The target was an ABM domain-containing protein from Shewanella.

Target sequence: MGQLWINAGLVTEAGLDTDEVRLALHTLAASTVKEAGCIKFEVLQHQDNPSRFTLWEHWVSSDALSAHFEAEHTLAYLARNLTKVTYIENLTMVTNEEK

Starting antibody Fv, numbered sequentially along its heavy (H:) and light (L:) chains: VH: QVQLQQSGAEVKKPGESLKISCKGSGYNFTWYAIGWVRQMPGKGLEWMGIIQTLDSKTRYSPSFQGQVTISADKSISTAYMQWSSLKASDTAMYYCARGLPPWGSDDDGGFSTRHDIWGQGTMVTVSS VL: DIQMTQSPSTLSASVGDRVTITCRASQSISNKLAWYQQKPGKAPKLLIYQASKLQSGVPSRFSGSESGTEFTLTISSLQPDDFATYYCQQGYSSNITFGQGTKLEIK

Nothing here was measured: the structures and the effects on binding all came from a structure prediction model.

The first mutant combined H:W31M and H:L54F, and it was predicted to bind far worse than the starting design, its parent. In CDR-H1, H:W31 had lain against target L10, F69, L78 and V85 and hydrogen-bonded to the T83 backbone (residues without a prefix are the target's). In CDR-H2, H:L54 had rested on the strand from V85 to I88. The mutant could not be placed reliably. Methionine lacks tryptophan's broad ring and NH donor, and phenylalanine is bulkier than leucine, so either may have spoiled the fit.

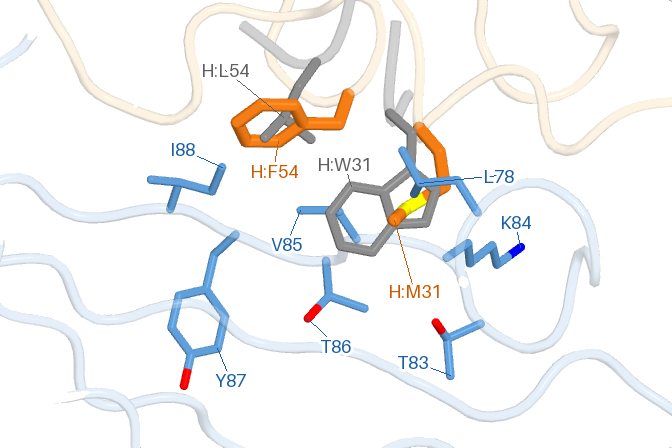
H:W31M and H:L54F beside target L78 and T83 to I88, with old side chains gray, new ones orange and target residues blue. Dashes in these pictures mark polar contacts in a single prediction; some don't hold up in repeat predictions, and the text doesn't count them.

With H:L100V, H:W103V and H:R114V, all in CDR-H3, computed binding fell sharply. In the parent, H:L100 and H:W103 shared target F69, the tryptophan also reached V85 and I88, and H:R114 leaned on L75. No dependable binding mode emerged for the mutant. Valine is hydrophobic but short, and probably could not span the same distances.

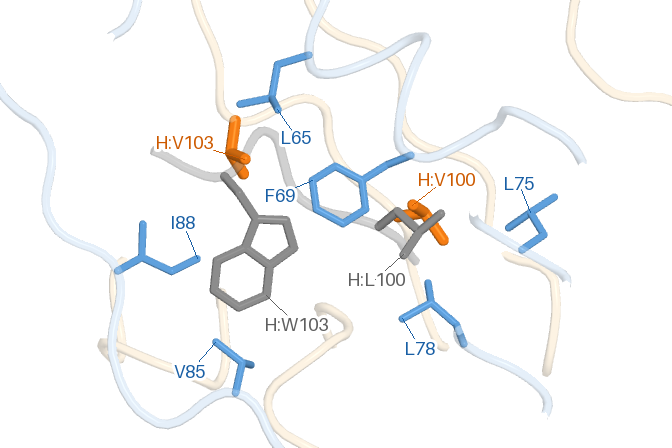
H:W103V and H:L100V laid onto the parent's pose, near target F69, V85 and I88.

A mutant carrying H:W31Y, H:P102A and H:W103Y was expected to be a weaker binder. H:Y31 kept L10, L78 and V85 and hydrogen-bonded to T83, but lost F69, while H:Y103 held F69 and I88 but lost V85. The proline had only grazed L65, and alanine made no lasting contact. Each tryptophan had bridged the F69 helix and the V85 strand, which the smaller rings appeared to do less well.

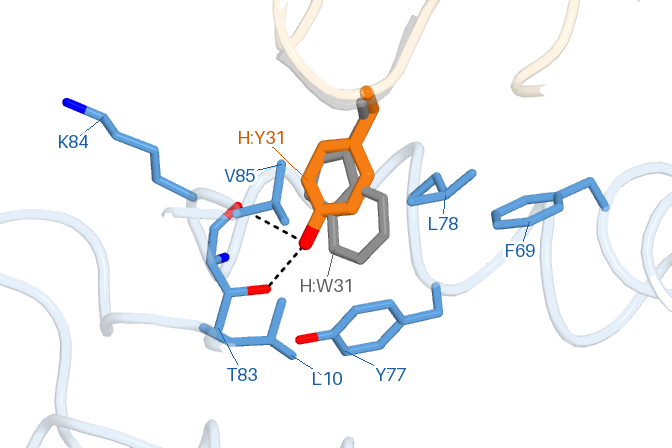
H:W31Y among target L10, F69, L78, T83 and V85.

H:L100M, H:W103Y and H:F111T together were predicted to destabilize the complex. H:M100 only brushed F69, and H:Y103 lay on L65 and I88, having left F69 and V85. H:F111 and its replacement were both marginal to S66. H:P101 moved against F69, and salt bridges formed from H:R114 to E70 and from L:K32 to D63, but these apparently did not make up for the lost hydrophobic contacts.

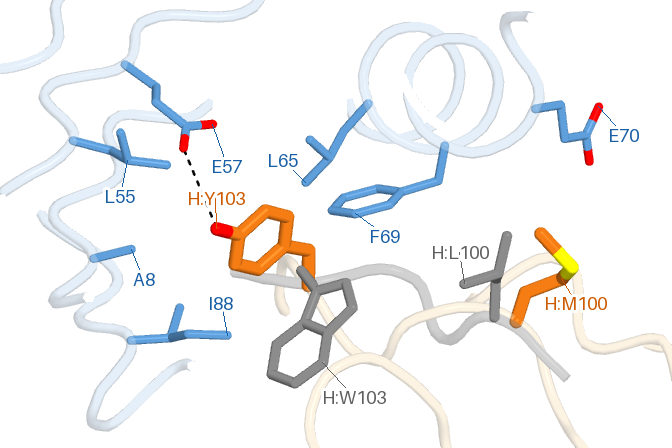
H:W103Y and H:L100M near target L65, F69, E70 and I88.

The pair H:S105L and H:S112N was inferior to the parent by the score. H:S105 had skimmed target L4, S62 and N90, and leucine found no stable contact there. H:N112 preserved the serine's hydrogen bond to E70 but not its close packing. The antibody shifted on the target, again gaining salt bridges to E70 and D63. One of the larger side chains may have displaced CDR-H3.

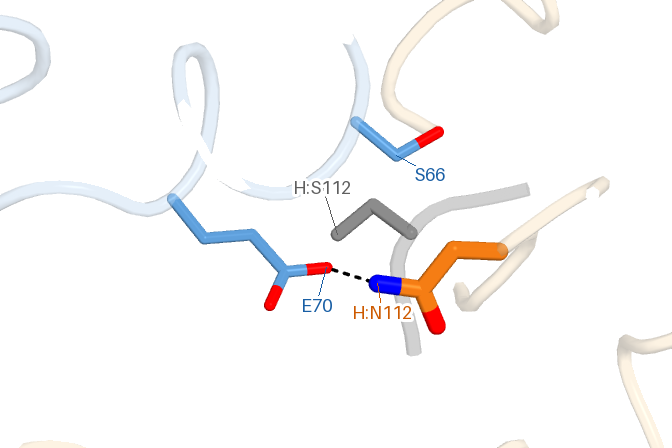
H:S112N beside target S66 and E70.

Computed binding dropped steeply with H:Y32Q and H:T113M. The parent's H:Y32 made only glancing contact with L78, and H:T113 bonded to E70 through its backbone, which methionine could also have done. These contacts did not explain why the model found no trustworthy pose. One possibility was that a replaced side chain had supported the antibody's own loops.

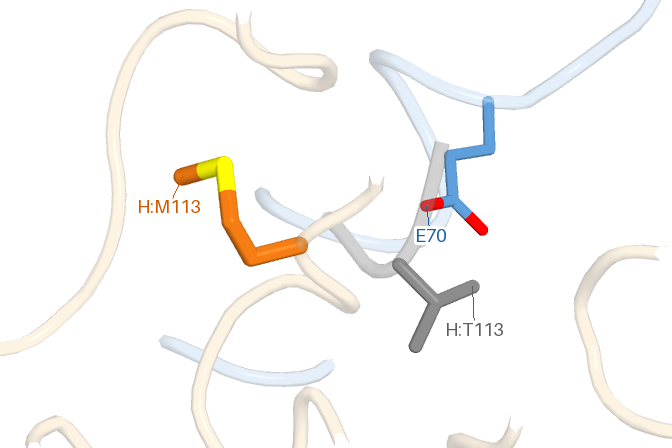
H:T113M laid onto the parent's pose, beside target E70.

The mutant with H:Y27F and H:D107Q was predicted to bind better, and it became the parent. Position H:27 stayed at the fringe of N81 after losing its hydroxyl, and H:107 traded a faint contact with S62 for one with M1. Neither change accounted for the gain. Removing a negative charge near a target surface bearing D63 and E70 may have helped, but that was not tested alone.

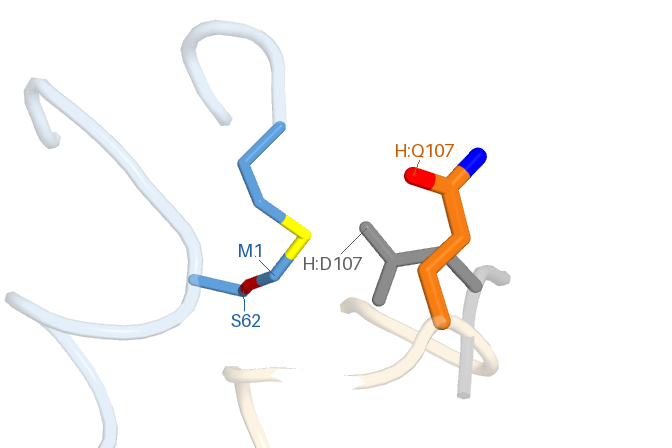
H:D107Q near target M1 and S62.

H:F27Y, H:P102A and H:G110N left computed binding about level, so the parent stayed. The restored tyrosine grazed N81 as before, and H:102 had no lasting contact as either residue. H:N110 remained at the edge of S62 and S66. Elsewhere, H:P101 took over F69 from H:L100, and L:K32 lost a hydrogen bond to S66. These three positions seemed tolerant of modest changes.

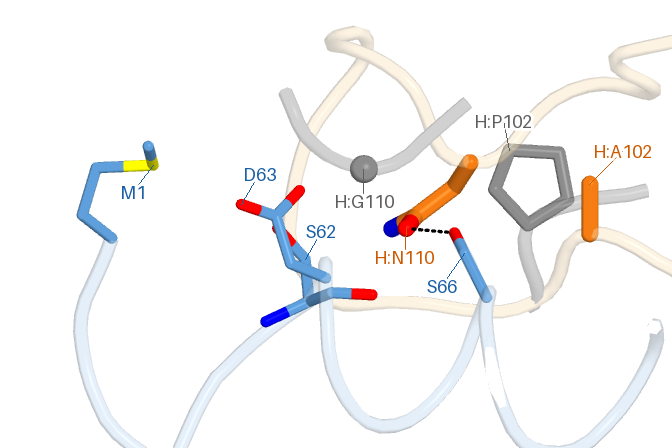
H:G110N and H:P102A near target M1, S62, D63 and S66.

A mutant with H:N28S, H:S112G and H:R114S was comparable to the parent by the score and was not kept. H:S28 retained the asparagine's hydrogen bonds to E13 and the T83 backbone, suggesting that a small polar residue sufficed. H:G112 gave up the hydrogen bond to E70, and H:S114 no longer reached L75. L:Q50 also lost its bond to E70, but L:K32 formed a salt bridge there, so the glutamate's partners appeared to be exchangeable.

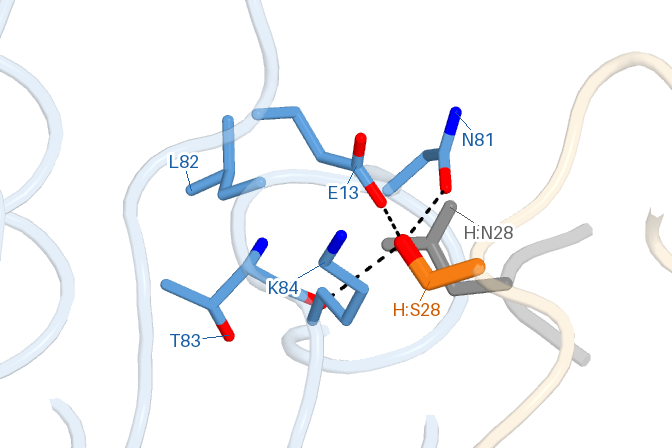
H:N28S beside target E13, N81, T83 and K84.

H:Y32S with H:G110D was expected to be a much weaker binder. The original residues had only light contacts, H:Y32 with L78 and H:G110 with M1, S62, D63 and S66, yet the mutant had no reliable placement. Aspartate might have been repelled by D63, where neutral asparagine had been tolerated. It was also the second time that a mutant lacking H:Y32 had lost a defined pose.

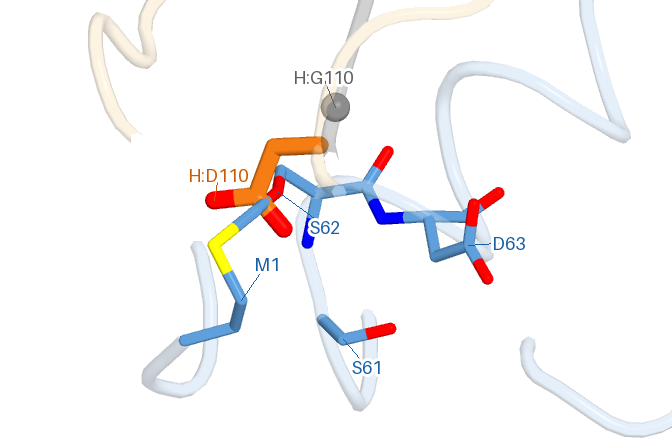
H:G110D laid onto the parent's pose, near target M1, S61, S62 and D63.

Computed binding went up with H:F29Y, H:S112G and L:G91Y, and all three were carried forward. H:29 had no persistent target contact before or after. H:G112 released E70, while L:Y91 in CDR-L3, where glycine had made no contact, now lay against that glutamate and hydrogen-bonded to it. H:R114 and L:K32 both formed salt bridges to E70, and H:P102 settled on S66. Since H:S112G had also appeared in a mutant with no gain, the tyrosine at L:91 was a plausible contributor, though it was not isolated.

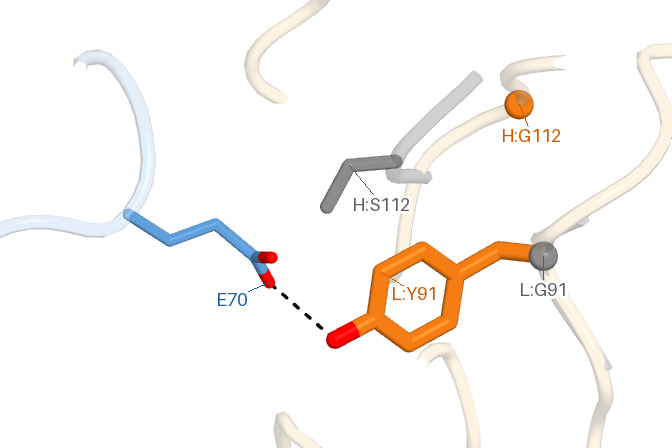
H:S112G and L:G91Y around target E70, with the old binder laid onto the new pose.

Against this new parent, H:Y32E, H:L54R and L:Q50N were predicted to destabilize the complex severely. They replaced the tyrosine beside L78, the leucine on V85, T86 and Y87, and a glutamine bonded to E70. The model could not settle on a pose. Two charges had been introduced next to largely nonpolar surface, and asparagine may have been too short for E70, so the cause could not be narrowed down.

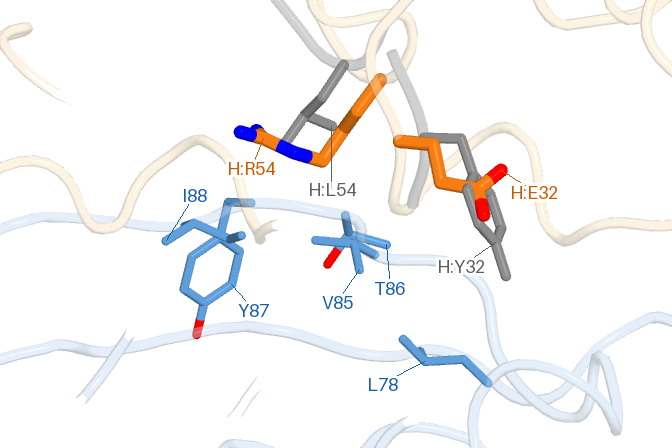
H:L54R and H:Y32E near target L78 and V85 to I88.

The combination of H:W31R, H:W103F and H:G109A was far inferior by the score. H:R31 still hydrogen-bonded to T83 and lay along L78 and V85, but it lost L10. H:F103 kept neither of the tryptophan's contacts, F69 and I88. H:A109 came faintly into contact with M1 and S62, which glycine had not. Keeping the polar bond at T83 seemed a poor substitute for burying two large rings.

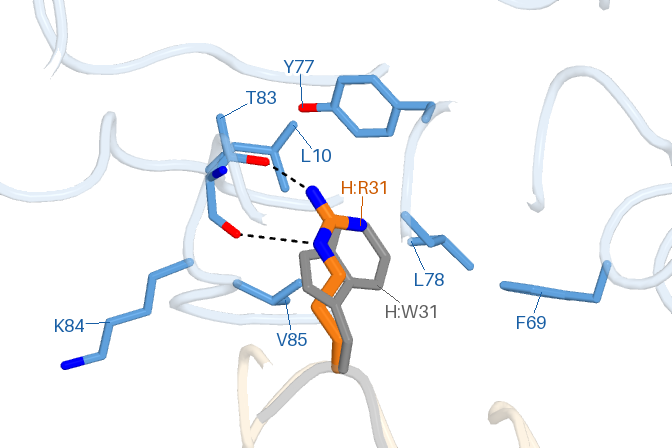
H:W31R among target L10, F69, L78, T83 and V85.

With H:F27V and H:G104H, the antibody was predicted to bind much worse. H:V27 lost the slight contact with N81, and H:H104 lost the backbone hydrogen bond that glycine had made to N90. The pose moved, separating H:L54 from T86, H:L100 from F69 and H:P102 from S66. Glycine may have allowed a turn or close approach that histidine could not, although valine could also have disturbed CDR-H1.

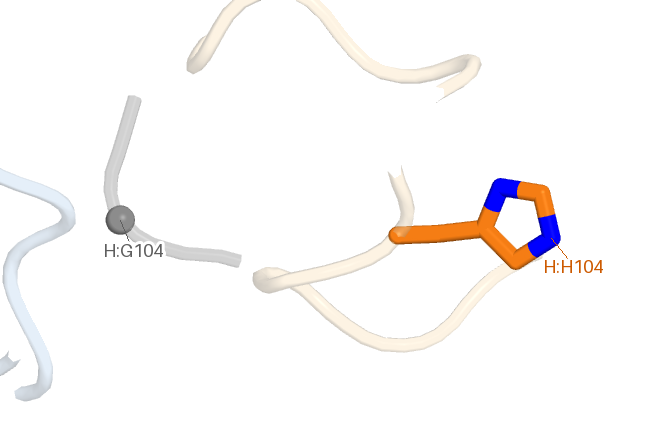
H:G104H with the old binder laid onto the new pose and no target residue close enough to be drawn.

H:Y32I, H:L54Y and H:R114K brought a large fall in computed binding. No credible pose was found, so the fate of the parent's contacts with L78, the V85 strand and E70 was unknown. Lysine preserved the charge that paired with E70, making the other substitutions likelier causes. Every replacement of H:Y32, now including a hydrophobic one, had coincided with loss of the pose, as had phenylalanine, arginine and tyrosine at H:54.

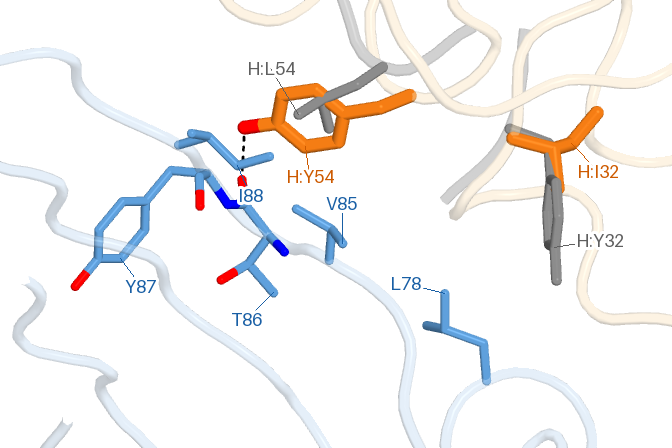
H:L54Y and H:Y32I near target L78 and V85 to I88.

The mutant bearing H:W31Y, H:L100R and H:R114K was expected to be a weaker binder than the parent. H:K114 maintained the salt bridge to E70. H:Y31 covered L10, L78 and V85 and added contact with K84, but its hydrogen bond to T83 was no longer the tryptophan's bond to the backbone. H:R100 kept F69 and lost L78. The smaller ring, or a charge beside that hydrophobic patch, could have explained the decline.

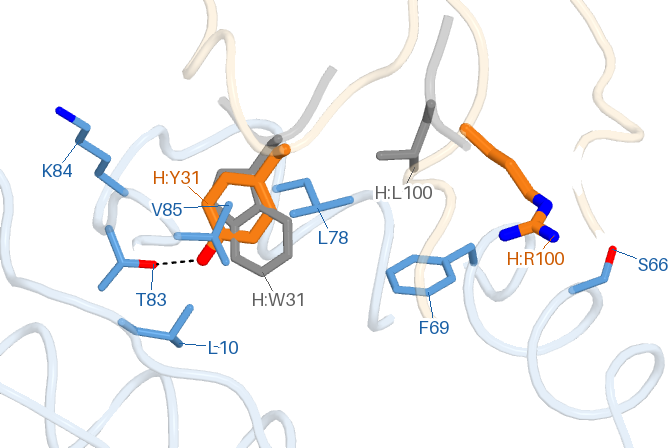
H:W31Y and H:L100R near target L10, F69, L78, T83 and V85.

Computed binding also went down with H:F27L and H:L54H. H:L27 stayed marginal to N81, while H:H54 held V85 and Y87 and exchanged T86 for I88. Elsewhere, H:N28 lost its bond to E13, H:L100 left L78 and H:P102 left S66. Histidine could evidently sit on the strand, but its polar ring may have suited that surface less well than leucine.

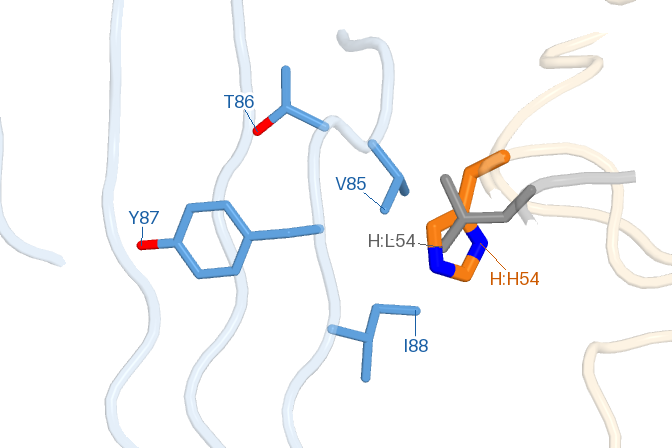
H:L54H against target V85, T86, Y87 and I88.

H:N28T, H:D108E and H:G110N were together predicted to stabilize the complex, and they were kept. H:T28 preserved the hydrogen bond to E13, bonded to N81 through its backbone and rested against K84, while giving up the asparagine's contacts with T83. Neither H:108 nor H:110 had a sustained target contact before or after. Threonine offers both a hydroxyl and a methyl group, which may have suited this rim, but an indirect effect through CDR-H3 was also possible.

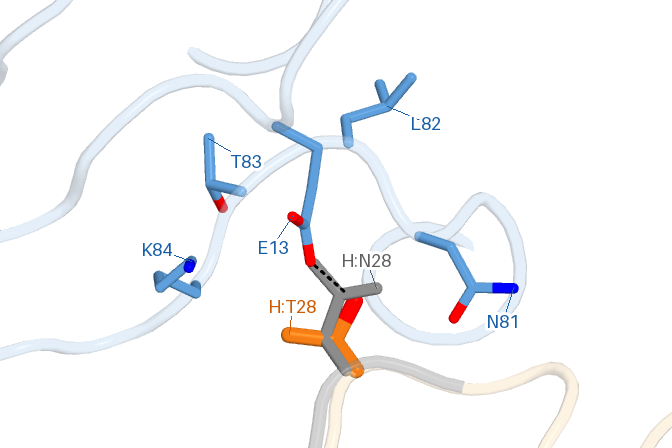
H:N28T beside target E13, N81, T83 and K84.

That mutant was the best overall and was predicted to bind far better than the starting design, with a confidently modelled interface. It carried H:Y27F, H:N28T, H:F29Y, H:D107Q, H:D108E, H:G110N, H:S112G and L:G91Y.

Final sequence: VH: QVQLQQSGAEVKKPGESLKISCKGSGFTYTWYAIGWVRQMPGKGLEWMGIIQTLDSKTRYSPSFQGQVTISADKSISTAYMQWSSLKASDTAMYYCARGLPPWGSDQEGNFGTRHDIWGQGTMVTVSS VL: DIQMTQSPSTLSASVGDRVTITCRASQSISNKLAWYQQKPGKAPKLLIYQASKLQSGVPSRFSGSESGTEFTLTISSLQPDDFATYYCQQYYSSNITFGQGTKLEIK

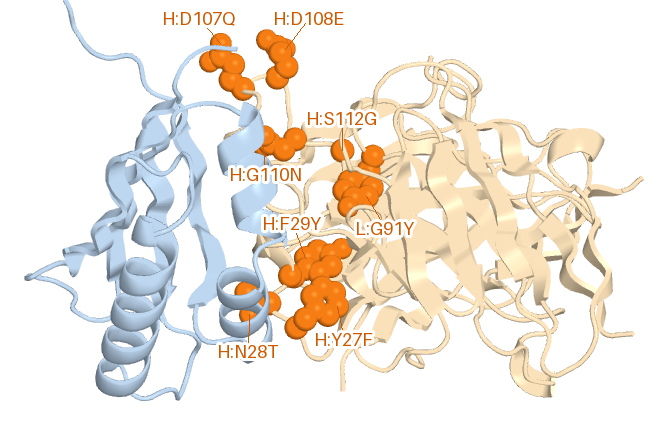
The whole final complex, with the target pale blue, the binder pale orange and side chains that differ from the start shown as orange spheres.

The predictions favored large hydrophobic side chains over the target's helix and strand surface: H:W31 on L10, L78 and V85, H:W103 on F69 and I88, H:L100 on F69 and L78, and H:L54 on V85 to Y87. They also favored keeping H:Y32, despite its slight contact, and glycine at H:104, whose backbone bonded to N90.

Around that core, the preferred designs offered hydrogen bonds. Small polar residues, H:T28 and H:T30, served E13 and the V85 backbone. Target E70 accepted several arrangements of donors and positive charges, and the best design surrounded it with H:R114, L:K32, L:Q50 and L:Y91.

The changes to avoid, by these predictions, were shrinking either tryptophan, putting charge on the hydrophobic patch, replacing H:L54 with a ring or a long side chain, and adding bulk at H:104. Because every mutant combined substitutions, these preferences rested on patterns and contacts rather than isolated tests. The computed gains came from changes around the rim and near E70, with the hydrophobic core residues left intact.